# Editing a minibinder against the UPF0102 protein KC871_01170

Our target was the bacterial UPF0102 protein KC871_01170: MNTTQVGRQAEQAAVQWLLQNGYQIIDQNWQTRWCEIDIITKKANVIFFVEVRYRRNDAWGDGIDSITPRKLQQMQFAAELWLTQAKWSHDASLCAMAVAGQPPVVSAFIEL

We started from this minibinder: QPPTEEELKEMMDEFIAEITELMKTKEIDFGKGAKEVQDRLDKADTKEEMVEILKEVLEELKAQ

The two are predicted to dock like this:
Amino acid sequence: MNTTQVGRQAEQAAVQWLLQNGYQIIDQNWQTRWCEIDIITKKANVIFFVEVRYRRNDAWGDGIDSITPRKLQQMQFAAELWLTQAKWSHDASLCAMAVAGQPPVVSAFIEL
Amino acid sequence: QPPTEEELKEMMDEFIAEITELMKTKEIDFGKGAKEVQDRLDKADTKEEMVEILKEVLEELKAQ
């Protein structure tokens, strides 16, 4: 299975998990020419910006622990851009989702 | 030699992070600031030009 197929399977697992847990998918792979957000999802009038981290091994702590302050700042920039374009004035949160294994399975979903 | 697409993306990500930190430090309205950066980047034709724009924004913020 090539890298593109694995990435699609990991994102599909993330989306299915979110749907099964009461989230509404607003957008996937939202991007401009210079930034992107993996999944934008909504639950209970809150927008969640989700970074999907895939590891072939179930190393959730390693994947989430690798989100640096600079990565958080990059995510915040992209999120604010989306919020401004969407004119969203309610709560929003930055999140990470750990997906691991083959087949890919969501092992964690946390607020950053 | 020109940077690869991956290298340009990394440079852009680093500049965006620095710009984000400066806007917070200087108490700039983040939504307005991000929109202004987007408007400038939308005029670029290449990633190389976008990197140059981000450098200019960063220097402008540092000069404030």
């Amino acid at each position: 299975m090539n890298t593109t197929q694995v990435g699609r399977q990991a994102e599909q697992a993330a989306v299915q998990w979110l749907l099964q847990n009461g989230y509404q998918i607003i957008d996937q792979n939202w991007q401009t020419r210079w930034c992107e957000i993996d999944i934008i999802t909504k639950k209970a009038n809150v927008i969640f910006f989700v970074e999907v981290r895939y590891r072939r091994n179930d190393a959730w702590g390693d994947g989430i622990d690798s989100i640096t302050p600079r990565k958080l700042q990059q995510m915040q920039f992209a999120a604010e851009l989306w919020l401004t374009q969407a004119k969203w004035s309610h709560d929003a949160s930055l999140c990470a989702m750990a997906v691991a294994g083959q087949p890919p399975v969501v092992s964690a979903f946390i607020e950053l | 030699q020109p940077p690869t697409e991956e290298e340009l993306k990394e440079m852009m990500d680093e500049f965006i992070a620095e710009i984000t930190e400066l806007m917070k430090t200087k108490e700039i309205d983040f939504g307005k600031g991000a929109k202004e950066v987007q408007d400038r980047l939308d005029k670029a034709d290449t990633k190389e030009e976008m990197v140059e724009i981000l450098k200019e924004v960063l220097e402008e913020l540092k000069a404030q």

No affinity measurements back this account; structures and outcomes alike are computed predictions.

## Trial 1: E14D

We began by shortening binder Glu14, in the first helix, to aspartate. The starting design had no reliable placement on the target, so there were no old contacts to assign. Predicted affinity increased, and this variant became our reference, the best design so far. The backbone of Asp14 hydrogen-bonded to target Arg70, though that alone hardly explained why a shorter acid helped.

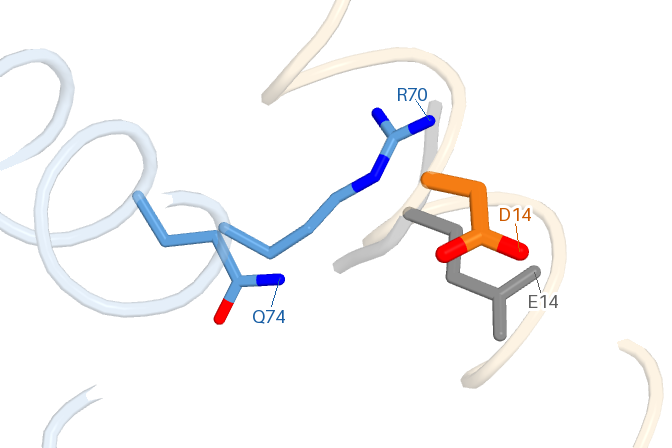
E14D near target Arg70 and Gln74, with the old side chain in gray, the new one in orange and target residues in blue. The close-ups each come from a single predicted structure, whose polar contacts are dashed; only those that persist from model to model count as bonds in the text.

## Trial 2: M50N

Over in the binder's third helix, Met50 rested against target Arg33, and it became asparagine. The modelled interface deteriorated sharply, so we kept the reference. The variant could not be placed with any certainty. Perhaps this short polar side chain lacked the reach to replace methionine's contact.

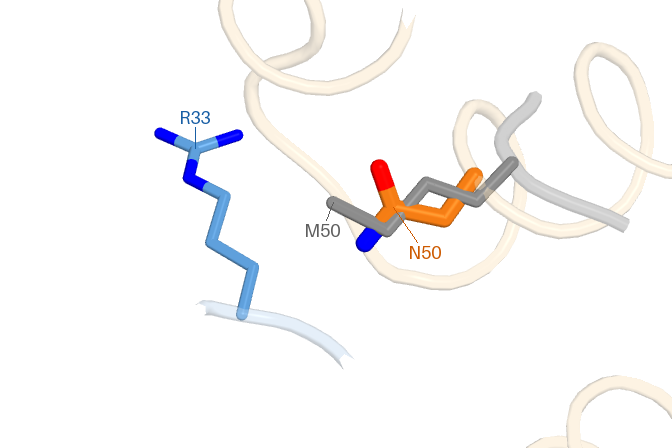
M50N beside target Arg33.

## Trial 3: K24V+F30T+Q38E

Here three binder residues changed together. Lys24 had hydrogen-bonded to target Gln76, while in the second helix Phe30 lay against target Gln76, Phe77 and Glu80. Gln38 met target Trp34 and Leu81 and hydrogen-bonded to Gln85.

Predicted affinity held about level, and the reference stayed. Val24 only grazed Gln76, Thr30 touched and hydrogen-bonded to Glu80, and Glu38 kept its predecessor's contacts. With other contacts coming and going along the first helix, gains and losses may have cancelled.

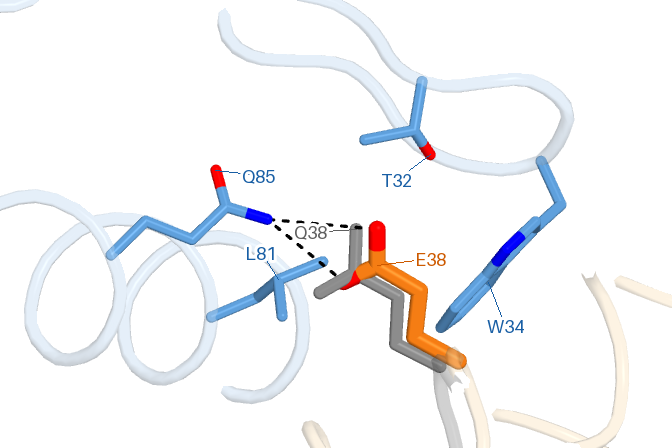
Q38E with target Thr32, Trp34, Leu81 and Gln85.

## Trial 4: M12A+A34V

Now one binder side chain shrank and another grew: Met12 had leaned on target Trp34, and Ala34, in the second helix, on target Phe77. The modelled interface improved, and both edits went into the reference.

Ala12 had no lasting contact, but Val34 reached target Phe77, Glu80 and Leu81, while binder Phe30 came off Phe77. Valine plausibly filled this largely hydrophobic patch better, although we could not separate the two edits.

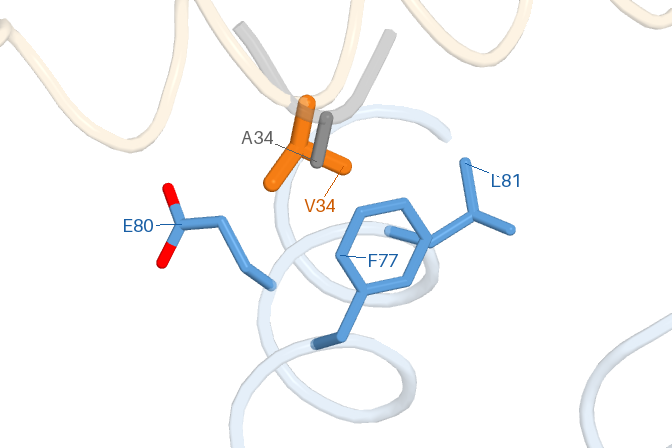
A34V against target Phe77, Glu80 and Leu81.

## Trial 5: D13G

Binder Asp13 touched target Gln74 and hydrogen-bonded to it through the backbone. With glycine in its place, predicted affinity increased, giving us a new reference. The backbone bond survived, and binder Glu10 gained one to target Arg70. Glycine usually costs a helix some stability, but here losing the side chain may have let the helix settle closer.

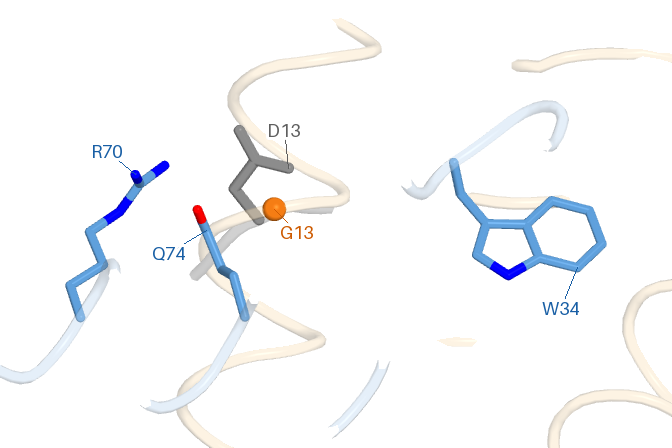
D13G with target Trp34, Arg70 and Gln74.

## Trial 6: A17Q

One helical turn along, binder Ala17 sat against target Arg70, and glutamine took its place. Predicted affinity decreased steeply, and we set the edit aside. No dependable binding arrangement emerged. My reading is that there was little room beyond alanine's methyl group.

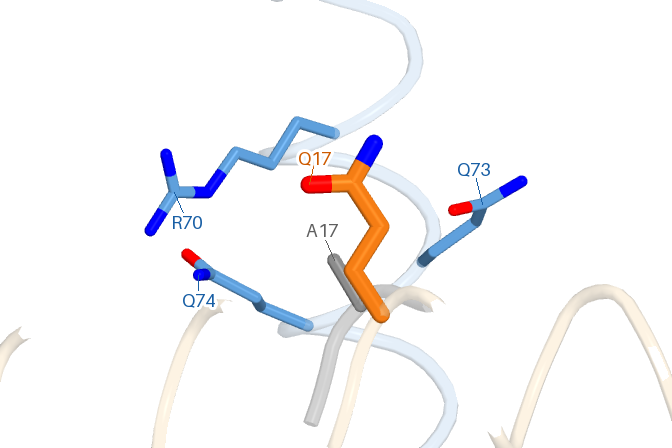
A17Q near target Arg70, Gln73 and Gln74.

## Trial 7: K47I

Binder Lys47, in the third helix, just brushed target Arg33 before it became isoleucine. The modelled interface was essentially unchanged, as was our choice of reference. Ile47 made no persistent contact, which suggested that the lysine had been contributing little.

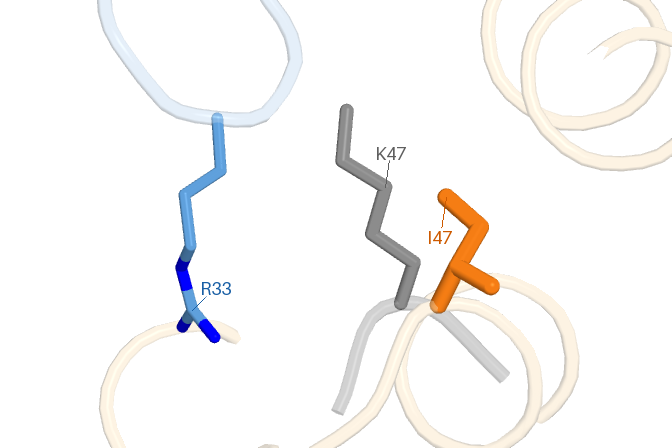
K47I beside target Arg33.

## Trial 8: F30A+Q38M+M50L

This trial edited binder Phe30, which lay on target Gln76 and Glu80; Gln38, on target Trp34 and Leu81; and Met50, on target Arg33 and Trp34. Together the edits made the modelled interface deteriorate badly, and none was kept.

Met38 and Leu50 retained the same partners, but Ala30 reached only Glu80, and binder Thr20 lost its hydrogen bond to the backbone of target Gln73. Stripping position 30 to a methyl group may have hurt, though no single edit could be blamed.

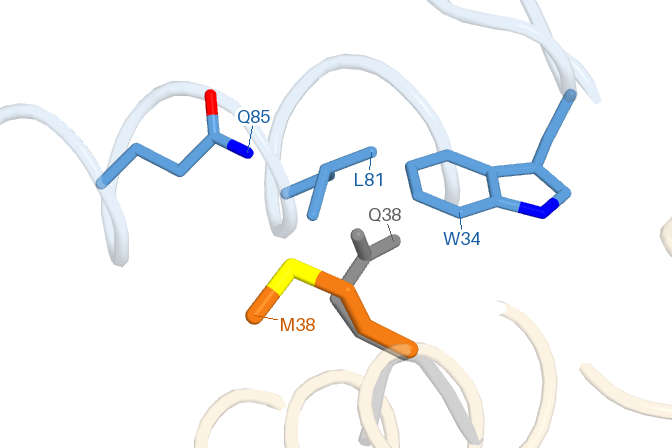
Q38M with target Trp34, Leu81 and Gln85.

## Trial 9: D42S

In the binder's second helix, Asp42 skimmed target Arg33 and Trp34, and it was exchanged for serine. Predicted affinity scarcely moved, so the reference stood. Ser42 skimmed the same pair. You might expect an acid near an arginine to matter, but this one was apparently too peripheral.

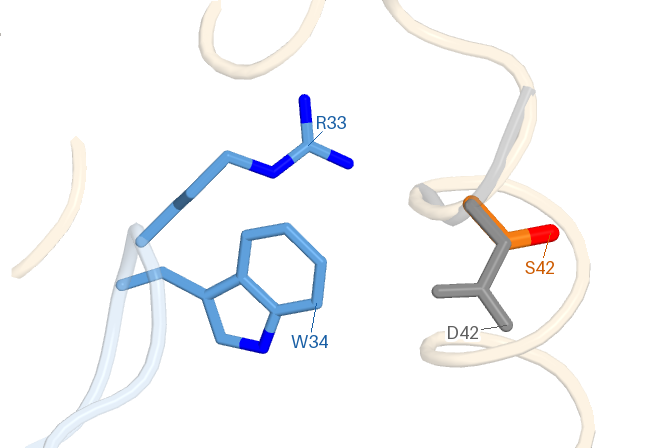
D42S near target Arg33 and Trp34.

## Trial 10: A17Y+K24F

Two aromatic rings went into the binder's first helix, replacing Ala17, against target Arg70, and Lys24, then only lightly touching target Gln76. We saw a large decrease in predicted affinity and kept neither. The variant had no trustworthy placement. Given the glutamine result, crowding at position 17 seemed likely, but Phe24 could also have contributed.

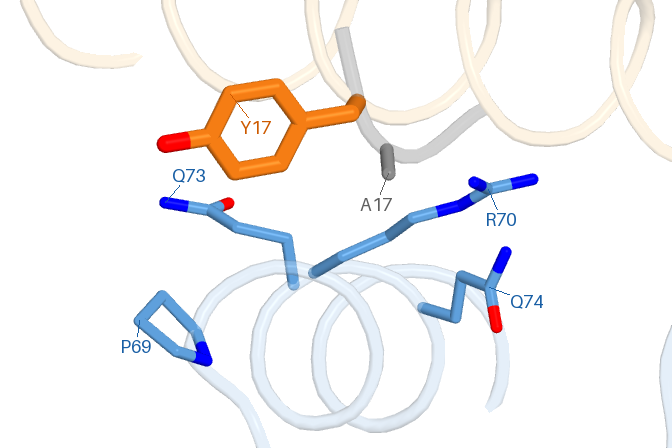
A17Y with target Pro69, Arg70, Gln73 and Gln74.

## Trial 11: E21P+E27G+M50Q

These edits were spread across the binder. Glu21 had hydrogen-bonded to target Gln73, Glu27 sat in a loop without stable target contact, and Met50 lay against target Arg33 and Trp34. The modelled interface improved greatly, and all three entered the reference.

Pro21 rested on Gln73, and Gly27 stayed clear of the target. Gln50 kept both of methionine's partners and added hydrogen bonds to each. Binder Leu8 and Ala12 now met Trp34, and Lys35 met target Thr84, while Ile16 and Gln38 left Trp34 and Leu41 lost a backbone bond to Arg33.

Glutamine offers roughly methionine's reach with a polar tip, which could explain why it fitted where the shorter asparagine had not. Still, proline and glycine may have adjusted the backbone, so the credit belonged to the set.

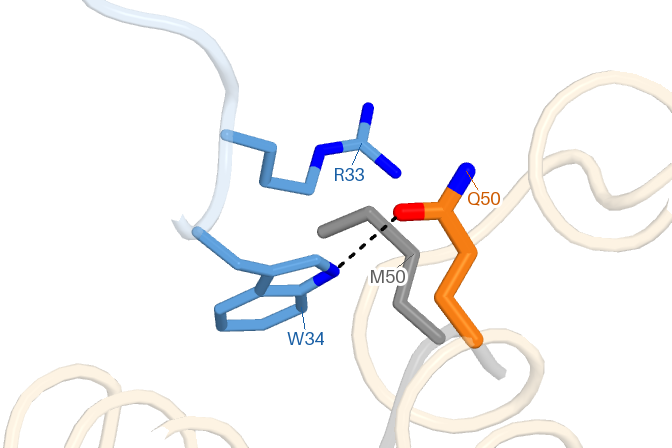
M50Q against target Arg33 and Trp34.

## Trial 12: K24Q+F30L

We returned to binder Lys24, hydrogen-bonded to target Gln76, and Phe30, resting on target Gln76 and Glu80. Glutamine and leucine left predicted affinity about where it was, and we did not adopt them.

Leu30 preserved both contacts, while Gln24 merely brushed target Gln73. Binder Thr20 traded Gln73 for Gln76, and Gly31 lost a backbone bond to Glu80. Apparently neither the lysine's hydrogen bond nor the aromatic ring was indispensable.

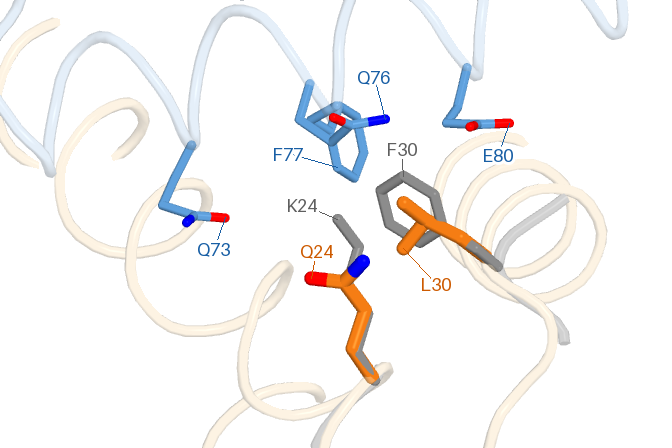
F30L+K24Q with target Gln73, Gln76, Phe77 and Glu80.

## Trial 13: K47E

By now binder Lys47 lay against target Arg33 and Trp34, and this edit reversed its charge. The modelled interface came out much the same, leaving the reference in place. Glu47 kept both contacts and formed a salt bridge with Arg33, but binder Gln50 lost its hydrogen bond to that arginine. One polar interaction may simply have replaced another.

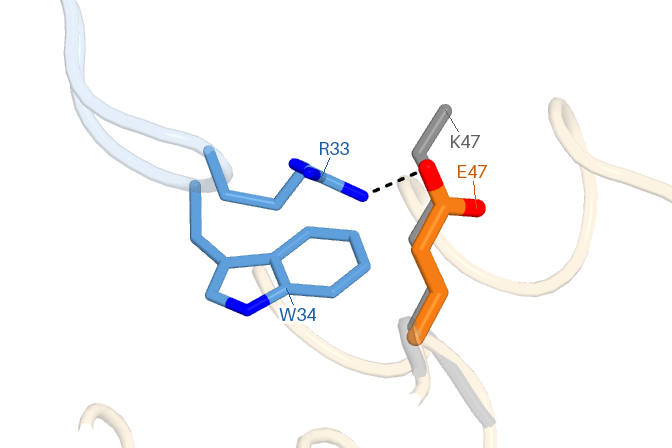
K47E beside target Arg33 and Trp34.

## Trial 14: F30R+K35I+V51E

Before this trial, binder Phe30 touched target Gln76 and Glu80, Lys35 touched target Thr84, and Val51 touched target Trp34. With all three replaced, predicted affinity decreased dramatically, and we discarded the variant. It had no convincing position on the target. Putting charges at two hydrophobic positions could have disturbed the interface or the binder's own core, but the individual effects remained unknown.

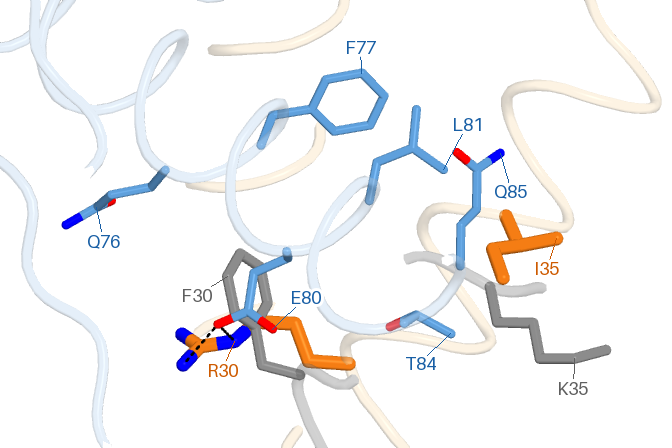
F30R+K35I with target Gln76, Phe77, Glu80, Leu81, Thr84 and Gln85.

## Trial 15: A17T+V34M+K35Q

Next came binder Ala17, on target Arg70; Val34, on target Phe77, Glu80 and Leu81; and Lys35, on target Thr84. A severe deterioration of the modelled interface followed, so the reference stayed.

The binder shifted. Thr17 now touched target Gln73 and bonded to it through the backbone, Met34 met target Trp34 and Phe77, and Gln35 had no consistent partner. Binder Glu10 and Gly13 lost their backbone bonds to the target. Extra bulk at 17, 34 or both may have pushed the helices out of place.

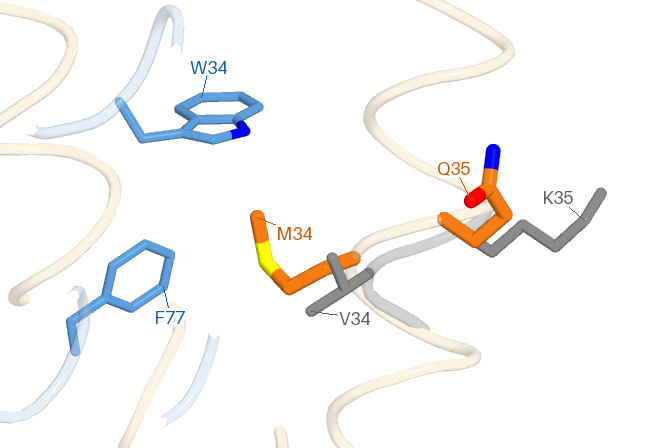
V34M+K35Q near target Trp34 and Phe77, with the old binder laid onto the new pose.

## Trial 16: V34Y

This time binder Val34 changed alone, from its seat on target Phe77, Glu80 and Leu81. With tyrosine there, predicted affinity decreased substantially, and valine was retained.

Tyr34 touched Phe77 and Glu80 but missed Leu81. Nearby, binder Phe30 lost target Gln76, and Gly31 lost its backbone bond to Glu80. The ring was probably too large for a site that had accepted alanine and valine.

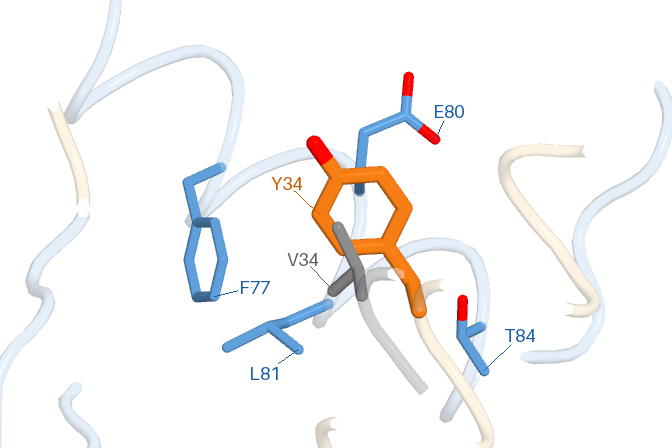
V34Y with target Phe77, Glu80, Leu81 and Thr84.

## Trial 17: A12I

Binder Ala12, in contact with target Trp34, grew to isoleucine. The modelled interface deteriorated markedly, and we left the edit behind.

Ile12 still touched Trp34, but the binder moved. Its Phe15 and Ile16 took up contact with that ring as Leu8 let go, while Gly13 lost its bond to target Gln74 and Ala17 left target Arg70. Flexible methionine had been accommodated here earlier, so isoleucine's stiff, branched shape may have mattered as much as its size.

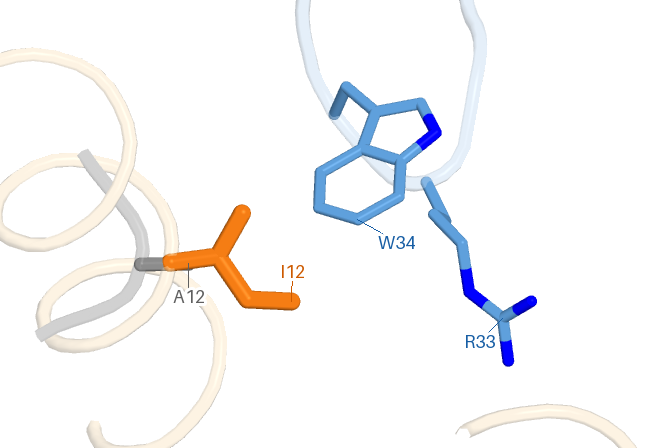
A12I beside target Arg33 and Trp34.

## Trial 18: K24L+F30R+T46I

Here the edits fell on binder Lys24, hydrogen-bonded to target Gln76; Phe30, against target Gln76 and Glu80; and Thr46, a loop residue grazing target Arg33. Predicted affinity decreased heavily, and the reference held. No credible complex was obtained. Both variants carrying Arg30 had now ended this way, making it a suspect, though it was never tested alone.

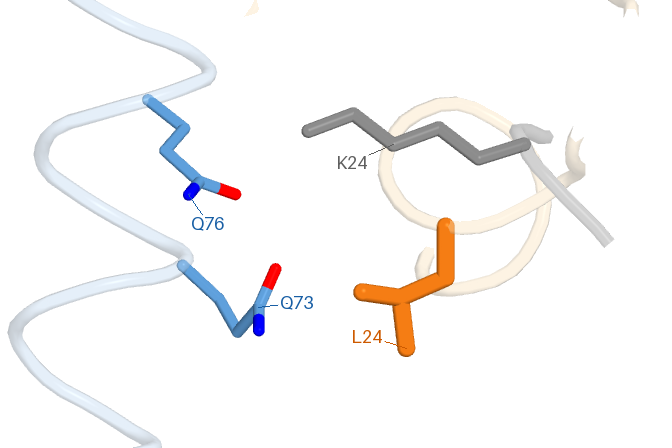
K24L near target Gln73 and Gln76, with the variant laid onto the earlier design's pose.

## Trial 19: T20L

Binder Thr20 nestled against target Gln73 and hydrogen-bonded to its backbone. Swapping in leucine made the modelled interface deteriorate considerably, so threonine stayed.

Leu20 lay on target Gln76 and Phe77 instead. Binder Lys24 and Phe30 both lost Gln76, and Leu8 lost target Trp34. Leucine has no hydroxyl to offer, but trial 12 had tolerated losing that bond, so I suspect added bulk also displaced its neighbours.

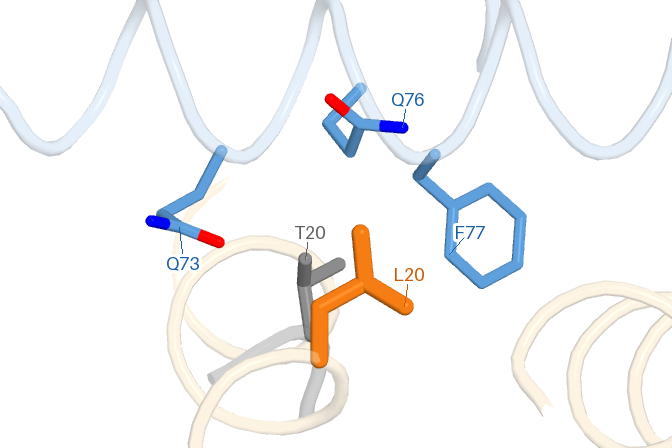
T20L with target Gln73, Gln76 and Phe77.

## The resulting design and what the predictions favored

The best design overall came from trial 11 and carried M12A+D13G+E14D+E21P+E27G+A34V+M50Q. Its predicted affinity had increased greatly over the start, and its modelled interface was well defined.

Its sequence was: QPPTEEELKEMAGDFIAEITPLMKTKGIDFGKGVKEVQDRLDKADTKEEQVEILKEVLEELKAQ

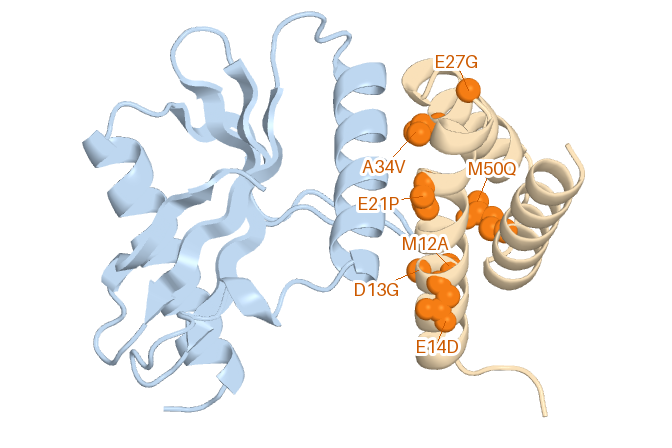
The whole final complex, with the target in pale blue, the binder in pale orange and side chains that differ from the start as orange spheres.

So what did this target want? Along target Arg70, Gln73 and Gln74, the predictions favored small binder residues: Gly13, Ala17 and Thr20 with its hydroxyl, followed by Pro21. Binder Glu10 and Asp14 supplied acids for salt bridges to Arg70.

Around target Phe77, Glu80 and Leu81, they favored compact hydrophobic contact, centred on binder Val34 and supported by Ile16, Val37 and Gln38. Phenylalanine or leucine suited binder position 30, and threonine had been tolerated earlier. At the target's Arg33 and Trp34 loop, the preferred design surrounded the tryptophan with binder Leu8, Ala12 and Val51, while Gln50 hydrogen-bonded to both loop residues. Binder positions 24, 42 and 47 appeared more forgiving.

The predictions argued against enlarging binder Ala17, and against isoleucine at 12, leucine at 20, tyrosine at 34 and asparagine at 50. Less certainly, they disfavored alanine or arginine at 30. Above all, they favored a close fit, with no bulky side chain holding the helices off the target.